The starting design was a 63-residue helical minibinder set against ribonuclease VapC from the Bacteroidota/Chlorobiota group. All structures and binding changes described here were computed, not measured, and come from a structure prediction model's assessment of each variant's interface.

Target sequence: MSVRNVVLDSSAWIEYILDGPNAGEYAKALQAPAERIIVPTVCIFEVYRSIERIVSVKEALAVTMSMQTFTVDILSEGRAREAAMISRTHALSTADAVIYATALAHNADLLTQDADFMKLPSVRYFKRSR

Starting binder sequence: MTLDELLSEMADAFDAAEDDPDAFDRYYERRGASLEPGSPIARIFELEYLPLRREFRRRARAR

Predicted complex (target, then binder):
């Protein structure tokens, strides 16, 4: 039985916090041991900005402090170069390429609602409900 | 109940549970049932609970 690490991209984190239709799937993933849940720092940036705007600064601080109780991955220069190659190869935005590069570096499944990742290896895509 | 009040209550419940992880889990379930579904507060409550639950499990293994 193979146990893989997990990365939630920013869209998945925000869906979880706002208790959207897919939040239950992400809640299940977050039950894994903290060392298996990898949090790229770019996700902390995007989640903070989004929750601060939608809810409040207090909630944004609480969420991002809690995200740091998992395994945080800081964008190194090596990871940045990997992300640049991924961005070109798969036509991903800067943030998406950093997130995907992080998932690959940690042998993680990437959980996401962003269709740009849908066909990539190691991605668990959850379609957004309208 | 404000987010600050809720999180302070949880911290107090964690401290009060001492070496009884079931007491803390019972607090979580009871308080969680009173929170409005579909609100960010309920999900933040869950997200704050997870590291505290993990800490109890770590302590139980280390004794």
């Amino acid at each position: 039985m193979s146990v893989r690490n997990v990365v939630l991209d920013s869209s998945a984190w925000i869906e979880y916090i706002l208790d959207g239709p897919n939040a239950g799937e992400y809640a299940k993933a977050l039950q894994a041991p903290a060392e298996r849940i990898i949090v790229p720092t770019v996700c902390i940036f995007e989640v903070y900005r989004s929750i601060e705007r939608i809810v409040s600064v207090k909630e944004a601080l609480a969420v991002t402090m809690s995200m740091q109780t998992f395994t945080v991955d800081i964008l190194s220069e090596g990871r940045a170069r990997e992300a640049a190659m991924i961005s070109r190869t798969h036509a991903l935005s800067t943030a998406d390429a950093v997130i995907y590069a992080t998932a690959l570096a940690h042998n993680a499944d990437l959980l996401t609602q962003d269709a740009d990742f849908m066909k990539l290896p190691s991605v668990r895509y959850f379609k957004r409900s309208r | 109940m404000t987010l600050d009040e809720l999180l302070s209550e949880m911290a107090d419940a964690f401290d009060a549970a001492e070496d009884d992880p079931d007491a803390f889990d019972r607090y979580y379930e009871r308080r969680g049932a009173s929170l409005e579904p579909g609100s960010p507060i309920a999900r933040i409550f869950e997200l704050e609970y997870l590291p505290l639950r993990r800490e109890f499990r770590r302590r139980a293994r280390a004794r």

The binder made most of its contacts through its third helix. Near the start of that helix, Pro40 rested on the target's Val55, and Ile44 on its Glu59 and Val63. Arg43 lay along the target's Tyr16, Ile17 and Asp19, with a salt bridge to Asp19 and a backbone hydrogen bond to Tyr16, while Glu46 leaned on and hydrogen-bonded to the same tyrosine. Leu47 sat among the target's Trp13, Tyr16, Val63, Ser66 and Phe70. Further along, Glu48 and Arg53 hydrogen-bonded to the target's Ser66 and Gln31, respectively, and Pro51 and Arg54 met its Thr69 and Ala34.

From the binder's first helix, Leu3 touched the target's Glu59 and Asp4 formed a salt bridge with its Lys58. Gly38, in the loop before the third helix, added a backbone hydrogen bond to the target's Asp19. Each candidate was built on the current lead, the best design up to that point, and compared with it.

The first candidate combined Ala42Pro and Pro51Arg and, according to the structural model, increased binding. Position 42 had no lasting target contact as either residue, and Arg51 lay against the target's Thr69 as the proline had. The binder's Arg54 gained a hydrogen bond to Thr69, while those from Arg43, Glu48 and Arg53 to the target's Tyr16, Ser66 and Gln31 dropped out. Proline is usually better tolerated near the start of a helix than in its middle, so the pair may have improved the helix's shape, though neither edit could be credited alone. Both were carried forward.

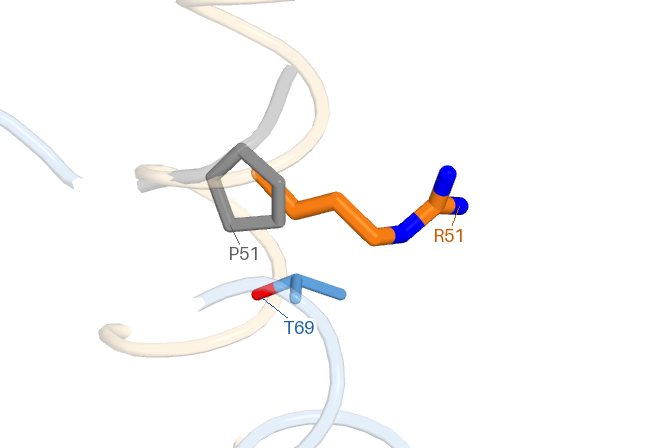
Pro51Arg beside the target's Thr69, with the old side chain in gray, the new one in orange and target residues in blue. Dashes in these pictures mark polar contacts in a single prediction; the text counts only contacts that most of the models share.

For the binder in complex with the target, Ser39Asp was a predicted affinity-reducing change. The loop serine had grazed the target's Ile17, Leu18 and Asp19, whereas the aspartate kept no steady contact. A negative charge was probably a poor match for two hydrophobic residues and another acid. Ser39 stayed.

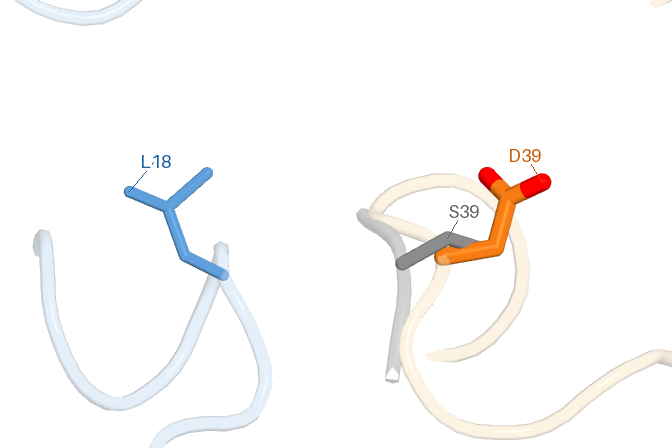
Ser39Asp near the target's Leu18.

Consider next Leu3Arg with Glu46Ile, which was predicted to worsen binding greatly. The model could no longer place the binder with confidence, so there were no new contacts to inspect. Isoleucine could not supply Glu46's hydrogen bond to the target's Tyr16, and arginine put a long, charged side chain where Leu3 had rested on the target's Glu59. Either might have been responsible, and both were dropped.

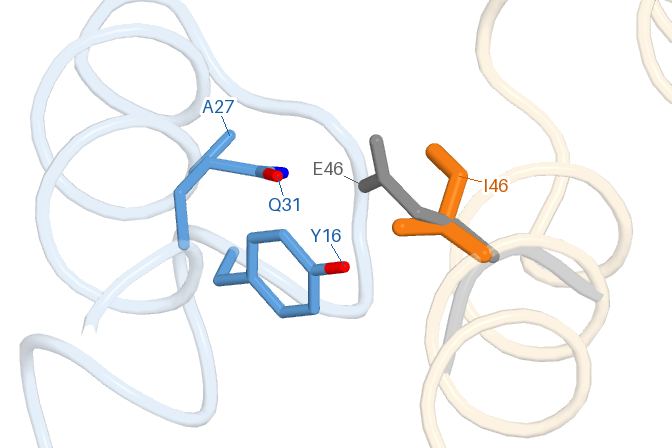
Glu46Ile, with the variant laid onto the earlier design's pose, near the target's Tyr16, Ala27 and Gln31.

By the model's reckoning, the Arg51Ser and Arg54Phe variant was about as good a binder as the current lead. Serine still met the target's Thr69, and phenylalanine still covered its Ala34 but could not hydrogen-bond to Thr69. Elsewhere, Arg43 regained its backbone hydrogen bond to the target's Tyr16, Ile44 and Leu47 picked up its Ile17 and Val63, and Gly38 lost its bond to Asp19. Gains and losses may have balanced, suggesting that neither arginine was indispensable. The lead did not change.

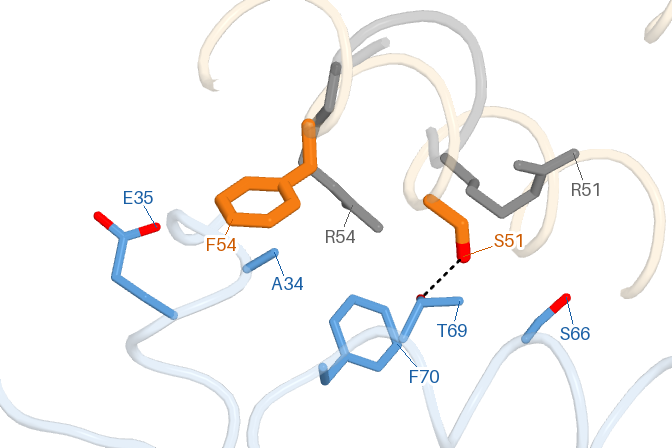
Arg51Ser and Arg54Phe by the target's Ala34, Ser66, Thr69 and Phe70.

Arg43Leu was classed by the prediction as strongly affinity-reducing, and no reliable complex emerged. Arginine had offered both a long stem to lie against the target's Tyr16 and Ile17 and a positive tip to pair with its Asp19. Leucine kept the hydrophobic character but gave up the reach and the charge. As a lone edit, it showed how heavily the modelled interface depended on Arg43, which was retained.

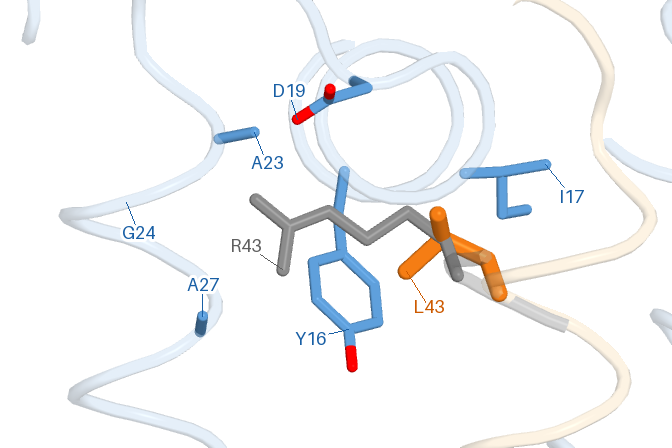
Arg43Leu facing the target's Tyr16, Ile17 and Asp19.

According to the structural model, Leu3Ile with Arg43Tyr sharply decreased binding. The binder's position became uncertain. Tyrosine is large and can hydrogen-bond, but it could not replace the salt bridge to the target's Asp19. That loss was the likelier cause, although the change in branching at position 3, beside the target's Glu59, was not tested separately. Neither edit was kept.

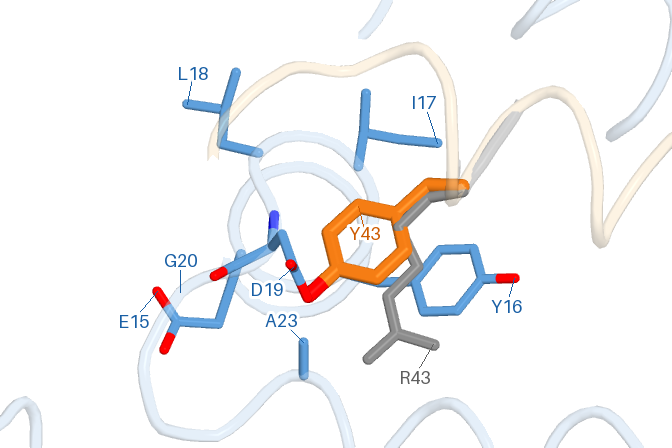
Arg43Tyr, with the variant laid onto the earlier design's pose, near the target's Tyr16, Ile17 and Asp19.

In the modelled complex, Phe45Ala was an affinity-enhancing change. Neither residue at this third-helix position made steady contact with the target, so the contacts did not explain the gain. Alanine favors helices, and removing a bulky ring may have let this one settle differently against the rest of the binder. The edit joined the lead, in which Arg43 again made its backbone hydrogen bond to the target's Tyr16 and Ile44 also reached its Ala62.

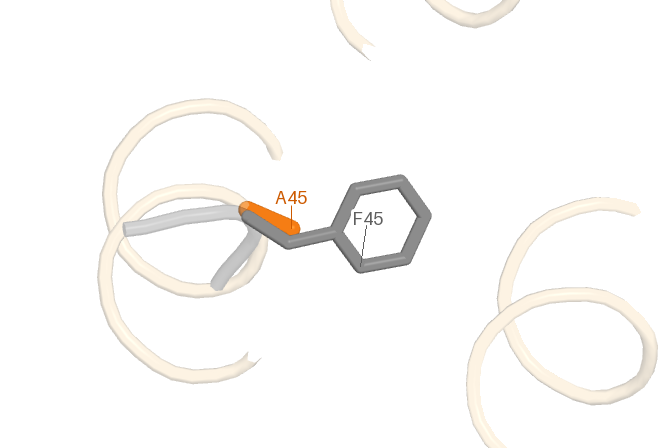
Phe45Ala, with no target residue close enough to be drawn.

Take Arg43Met with Ile44Tyr, which was expected to weaken binding severely. The prediction did not settle on a trustworthy arrangement. Methionine resembles arginine's flexible stem but has no charge to offer the target's Asp19. Tyrosine, meanwhile, may have been too large for the space Ile44 filled against the target's Glu59, Ala62 and Val63. The two effects could not be separated, and the lead stood.

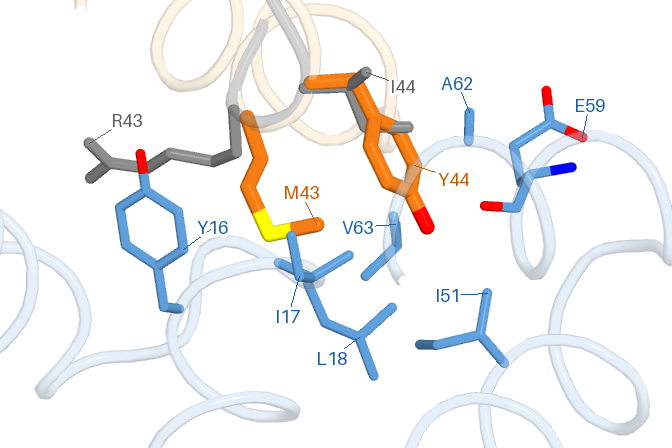
Arg43Met and Ile44Tyr, with the variant laid onto the earlier design's pose, near the target's Tyr16, Ile17, Glu59, Ala62 and Val63.

As the model saw it, the Arg54Lys variant was a much weaker binder than the current lead. Arginine had lain against the target's Ala34 and hydrogen-bonded to its Thr69. Lysine bonded to the backbone of Thr69 but left Ala34, and the binder's Ile44 lost touch with the target's Ala62. Positive charge alone was evidently not enough. Since phenylalanine had been tolerated alongside Arg51Ser, a broad, flat group over Ala34 may have mattered more, though these modest contact changes hardly accounted for so large a drop. Arg54 remained.

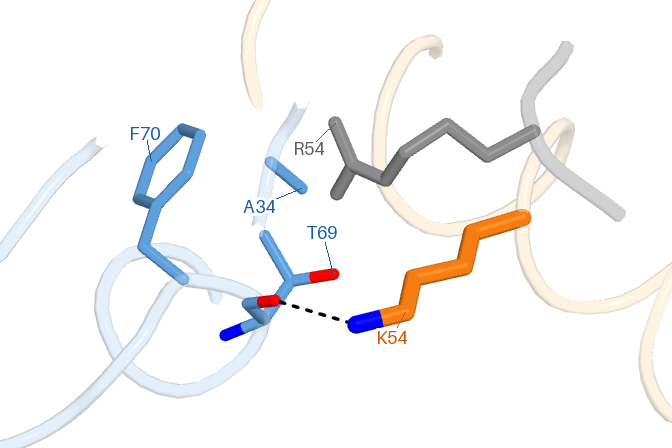
Arg54Lys near the target's Ala34, Thr69 and Phe70.

The pairing of Pro37His and Glu46Gln fell in the affinity-reducing class in the prediction. In the binder's loop, histidine only brushed the target's Asp19, as proline had. Glutamine preserved the hydrogen bond to the target's Tyr16 but no longer lay closely against that residue. A neutral amide may have been a poorer partner for the tyrosine than a carboxylate, or the loop may have missed proline's rigidity. Both edits were set aside.

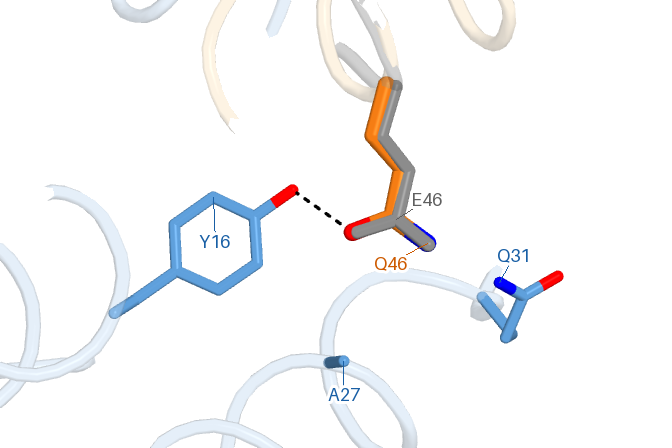
Glu46Gln near the target's Tyr16, Ala27 and Gln31.

The structural model indicated that Glu46Asp decreased binding. The charge was unchanged, but the side chain was one carbon shorter, and the hydrogen bond and close fit with the target's Tyr16 gave way to a glancing touch. This single edit suggested that the acid needed glutamate's length to reach its partner. Glu46 was kept.

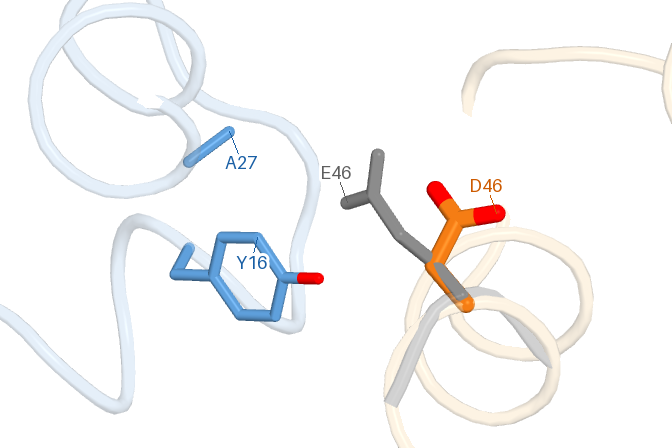
Glu46Asp beside the target's Tyr16 and Ala27.

For the complex as computed, Pro40Gly with Arg54Met was a strongly affinity-reducing change. It yielded no dependable binding position. Glycine removed the ring that had rested on the target's Val55 and probably loosened the start of the third helix. Methionine had neither arginine's flat end nor its capacity to donate a hydrogen bond to the target's Thr69. Contacts at both ends of the helix were thus altered together, leaving the cause unresolved, and neither edit went forward.

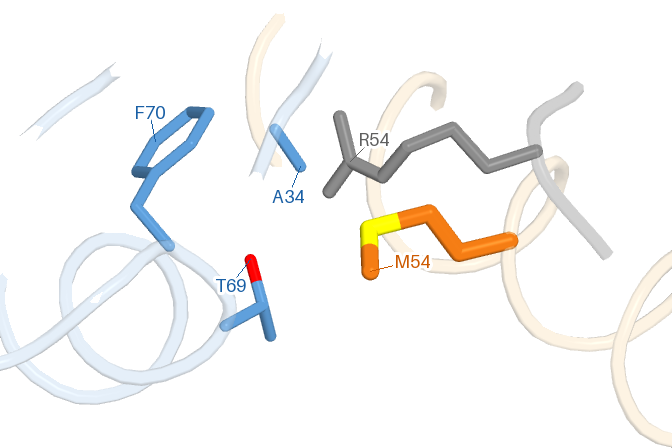
Arg54Met near the target's Ala34, Thr69 and Phe70.

Then came Leu3Ala with Arg43Lys, which was predicted to worsen binding. Lysine kept the salt bridge to the target's Asp19 and still lay along its Tyr16 and Ile17, but lost the backbone hydrogen bond to Tyr16. Alanine only skimmed the target's Glu59 and Ala62. The binder's Ile44, Leu47 and Arg54 also lost, respectively, their contacts with the target's Glu59 and Trp13 and the hydrogen bond to its Thr69.

Unlike the uncharged replacements at position 43, lysine left a well-defined complex, supporting the inference that positive charge there helped hold the binder in place. The decline could have come from either edit, and the lead was unchanged.

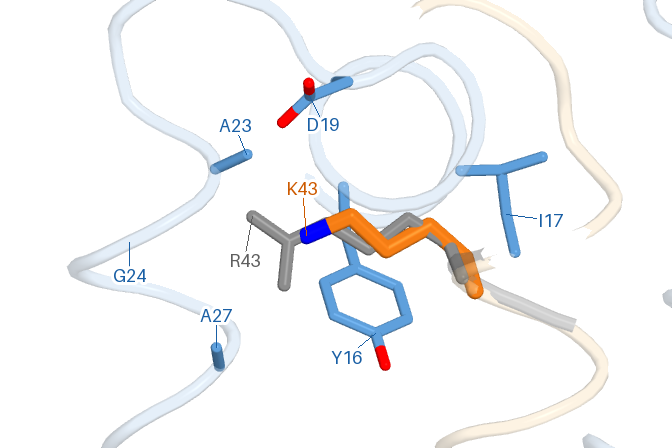
Arg43Lys facing the target's Tyr16, Ile17 and Asp19.

By the model's estimate, the Asp22Ala and Ile41Leu variant was a stronger binder than the current lead. Neither position, in the second and third helices respectively, had steady target contact before or after. The binder's Leu3, however, gained contact with the target's Lys58 and Ala62, while Ile44 gave up Ala62. Both new residues favor helices more than those they replaced, and a small internal adjustment may have seated the first helix more closely. The pair was adopted, with the share of each unknown.

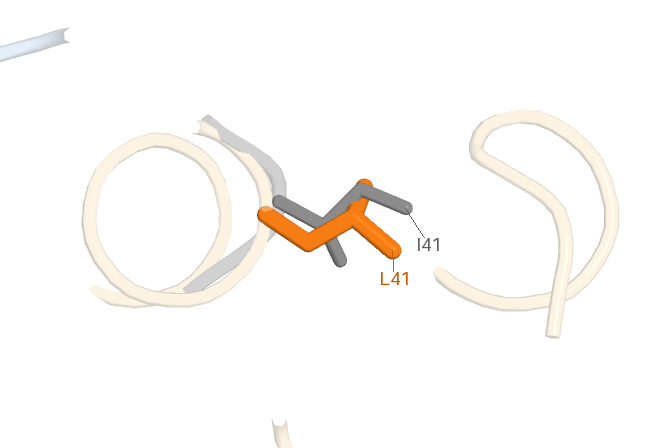
Ile41Leu, with no target residue near enough to be drawn.

The prediction classified Asp4Asn with Arg43Gln as heavily affinity-reducing, and the binder's placement was again in doubt. Each edit exchanged a charged group for a neutral amide, removing Asp4's salt bridge with the target's Lys58 and Arg43's with its Asp19. Polarity alone did not appear to substitute for charge. Because losing Arg43 could be so damaging by itself, the result said little about Asp4. Both original residues stayed.

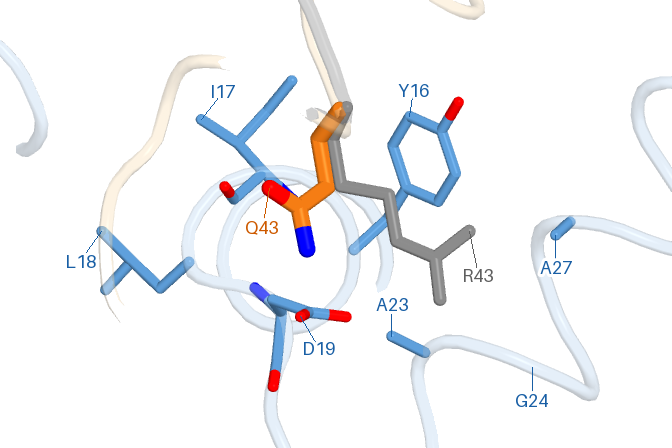
Arg43Gln, with the variant laid onto the earlier design's pose, near the target's Tyr16, Ile17 and Asp19.

According to the model, Glu36Pro with Arg57Glu increased binding. Neither position held a steady contact with the target in either design, so direct contacts offered no explanation. Proline may have stiffened the loop leading into the third helix, while the charge reversal at position 57 may have eased repulsion along that helix's arginine-rich end. Both edits entered the lead.

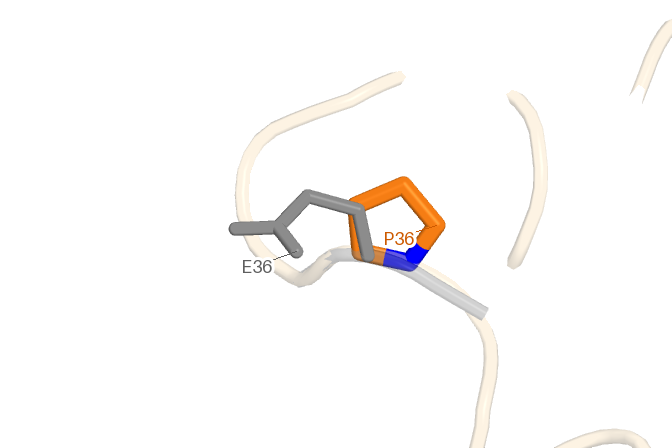
Glu36Pro, with no target residue within drawing range.

In the predicted complex, Glu46Asp with Leu50Lys reduced affinity substantially. Aspartate again made only faint contact with the target's Tyr16. Leu50 had grazed the target's Leu30 and Gln31, whereas lysine hydrogen-bonded to the backbone of its Leu30 and Ala32 and lay against its Ala34 and Phe70. The binder's Arg54 gained a bond to the backbone of the target's Thr69, but Arg43 lost both its backbone bond to the target's Tyr16 and its contact with Ala23.

The drop was larger than Glu46Asp alone had caused in an earlier lead. Lysine may have paid a price for bringing charge into a largely hydrophobic spot, or pulled the helix slightly out of position. Its new contacts did not compensate, and the pair was discarded.

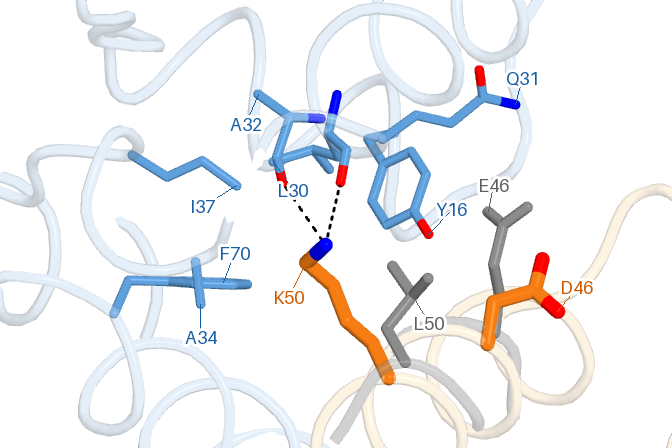
Leu50Lys and Glu46Asp among the target's Tyr16, Leu30, Ala32, Ala34 and Phe70.

Consider Leu3Arg with Glu46Asp, which was computed to worsen binding drastically. No credible placement remained. Leu3 had by then been resting against the target's Lys58, Glu59 and Ala62, where arginine might have been drawn to the glutamate but repelled by the lysine. Glu46Asp alone had left the complex intact, so Leu3Arg probably added to the damage, consistent with its earlier pairing with Glu46Ile. The lead kept both original residues.

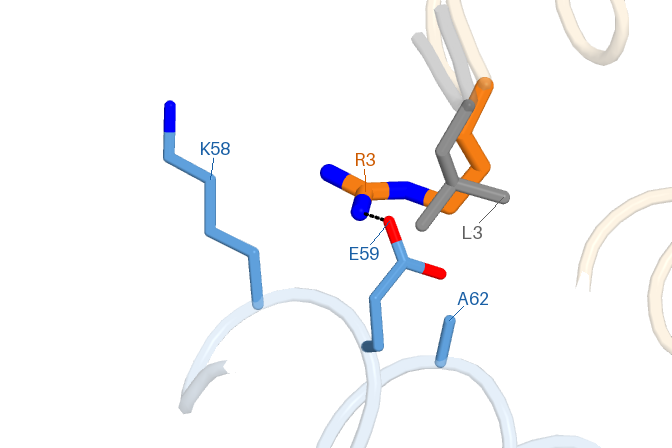
Leu3Arg near the target's Lys58, Glu59 and Ala62.

By the model's reckoning, the Arg43Val and Leu47Ile variant was a far weaker binder than the current lead. Its position on the target could not be predicted with assurance. Valine was too short and nonpolar to reproduce Arg43's contacts with the target's Tyr16, Ile17, Asp19 and Ala23. Isoleucine, which branches nearer the backbone, may have fitted less well than Leu47 among the target's Trp13, Tyr16, Ser66 and Phe70, but the loss of Arg43 obscured its effect. Neither edit was retained.

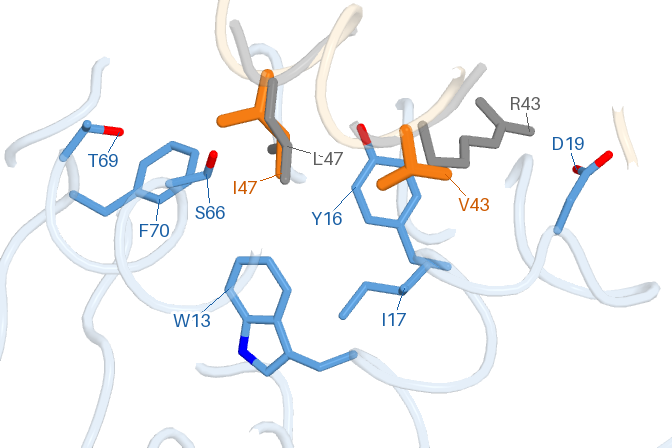
Arg43Val and Leu47Ile near the target's Trp13, Tyr16, Ile17, Asp19, Ser66 and Phe70.

The best design overall carried Asp22Ala, Glu36Pro, Ile41Leu, Ala42Pro, Phe45Ala, Pro51Arg and Arg57Glu. It was predicted to bind far better than the starting design, with a confidently modelled interface.

Final binder sequence: MTLDELLSEMADAFDAAEDDPAAFDRYYERRGASLPPGSPLPRIAELEYLRLRREFERRARAR

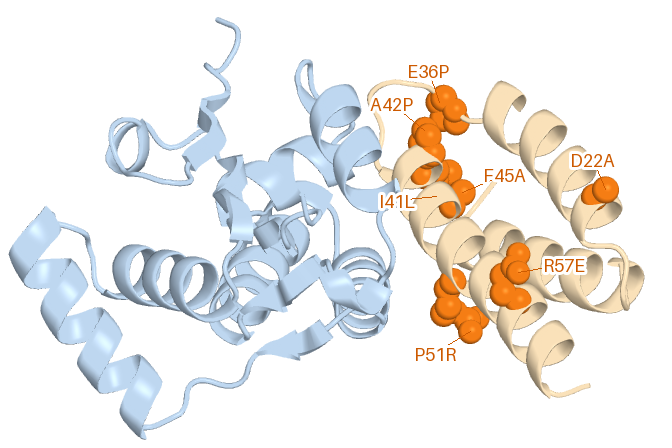
The whole final complex, with the target in pale blue, the binder in pale orange and the side chains that differ from the start as orange spheres.

For this target, the predictions favor arginine at binder position 43, lying along the target's Tyr16 and Ile17 and pairing with its Asp19, and a full-length glutamate at 46 to reach Tyr16. At 54 they favor arginine across the target's Ala34 and Thr69, with phenylalanine a possible alternative tested only alongside serine at 51. The preferred design also kept hydrophobic Leu3, Pro40, Ile44 and Leu47 against the target, with Leu47 in the aromatic patch of Trp13, Tyr16 and Phe70. It retained Gly38's backbone bond and an acid at 4 opposite the target's Lys58, although none of these supporting positions was tested alone.

The predictions argue against an uncharged residue at binder position 43, aspartate at 39 or 46 and lysine at 54, and, less certainly, against a positive charge at 3 or 50. Every adopted edit except Pro51Arg lay at a position without steady target contact. What the predictions favor, then, is preserving the central contacts and tuning the helices and loop that present them.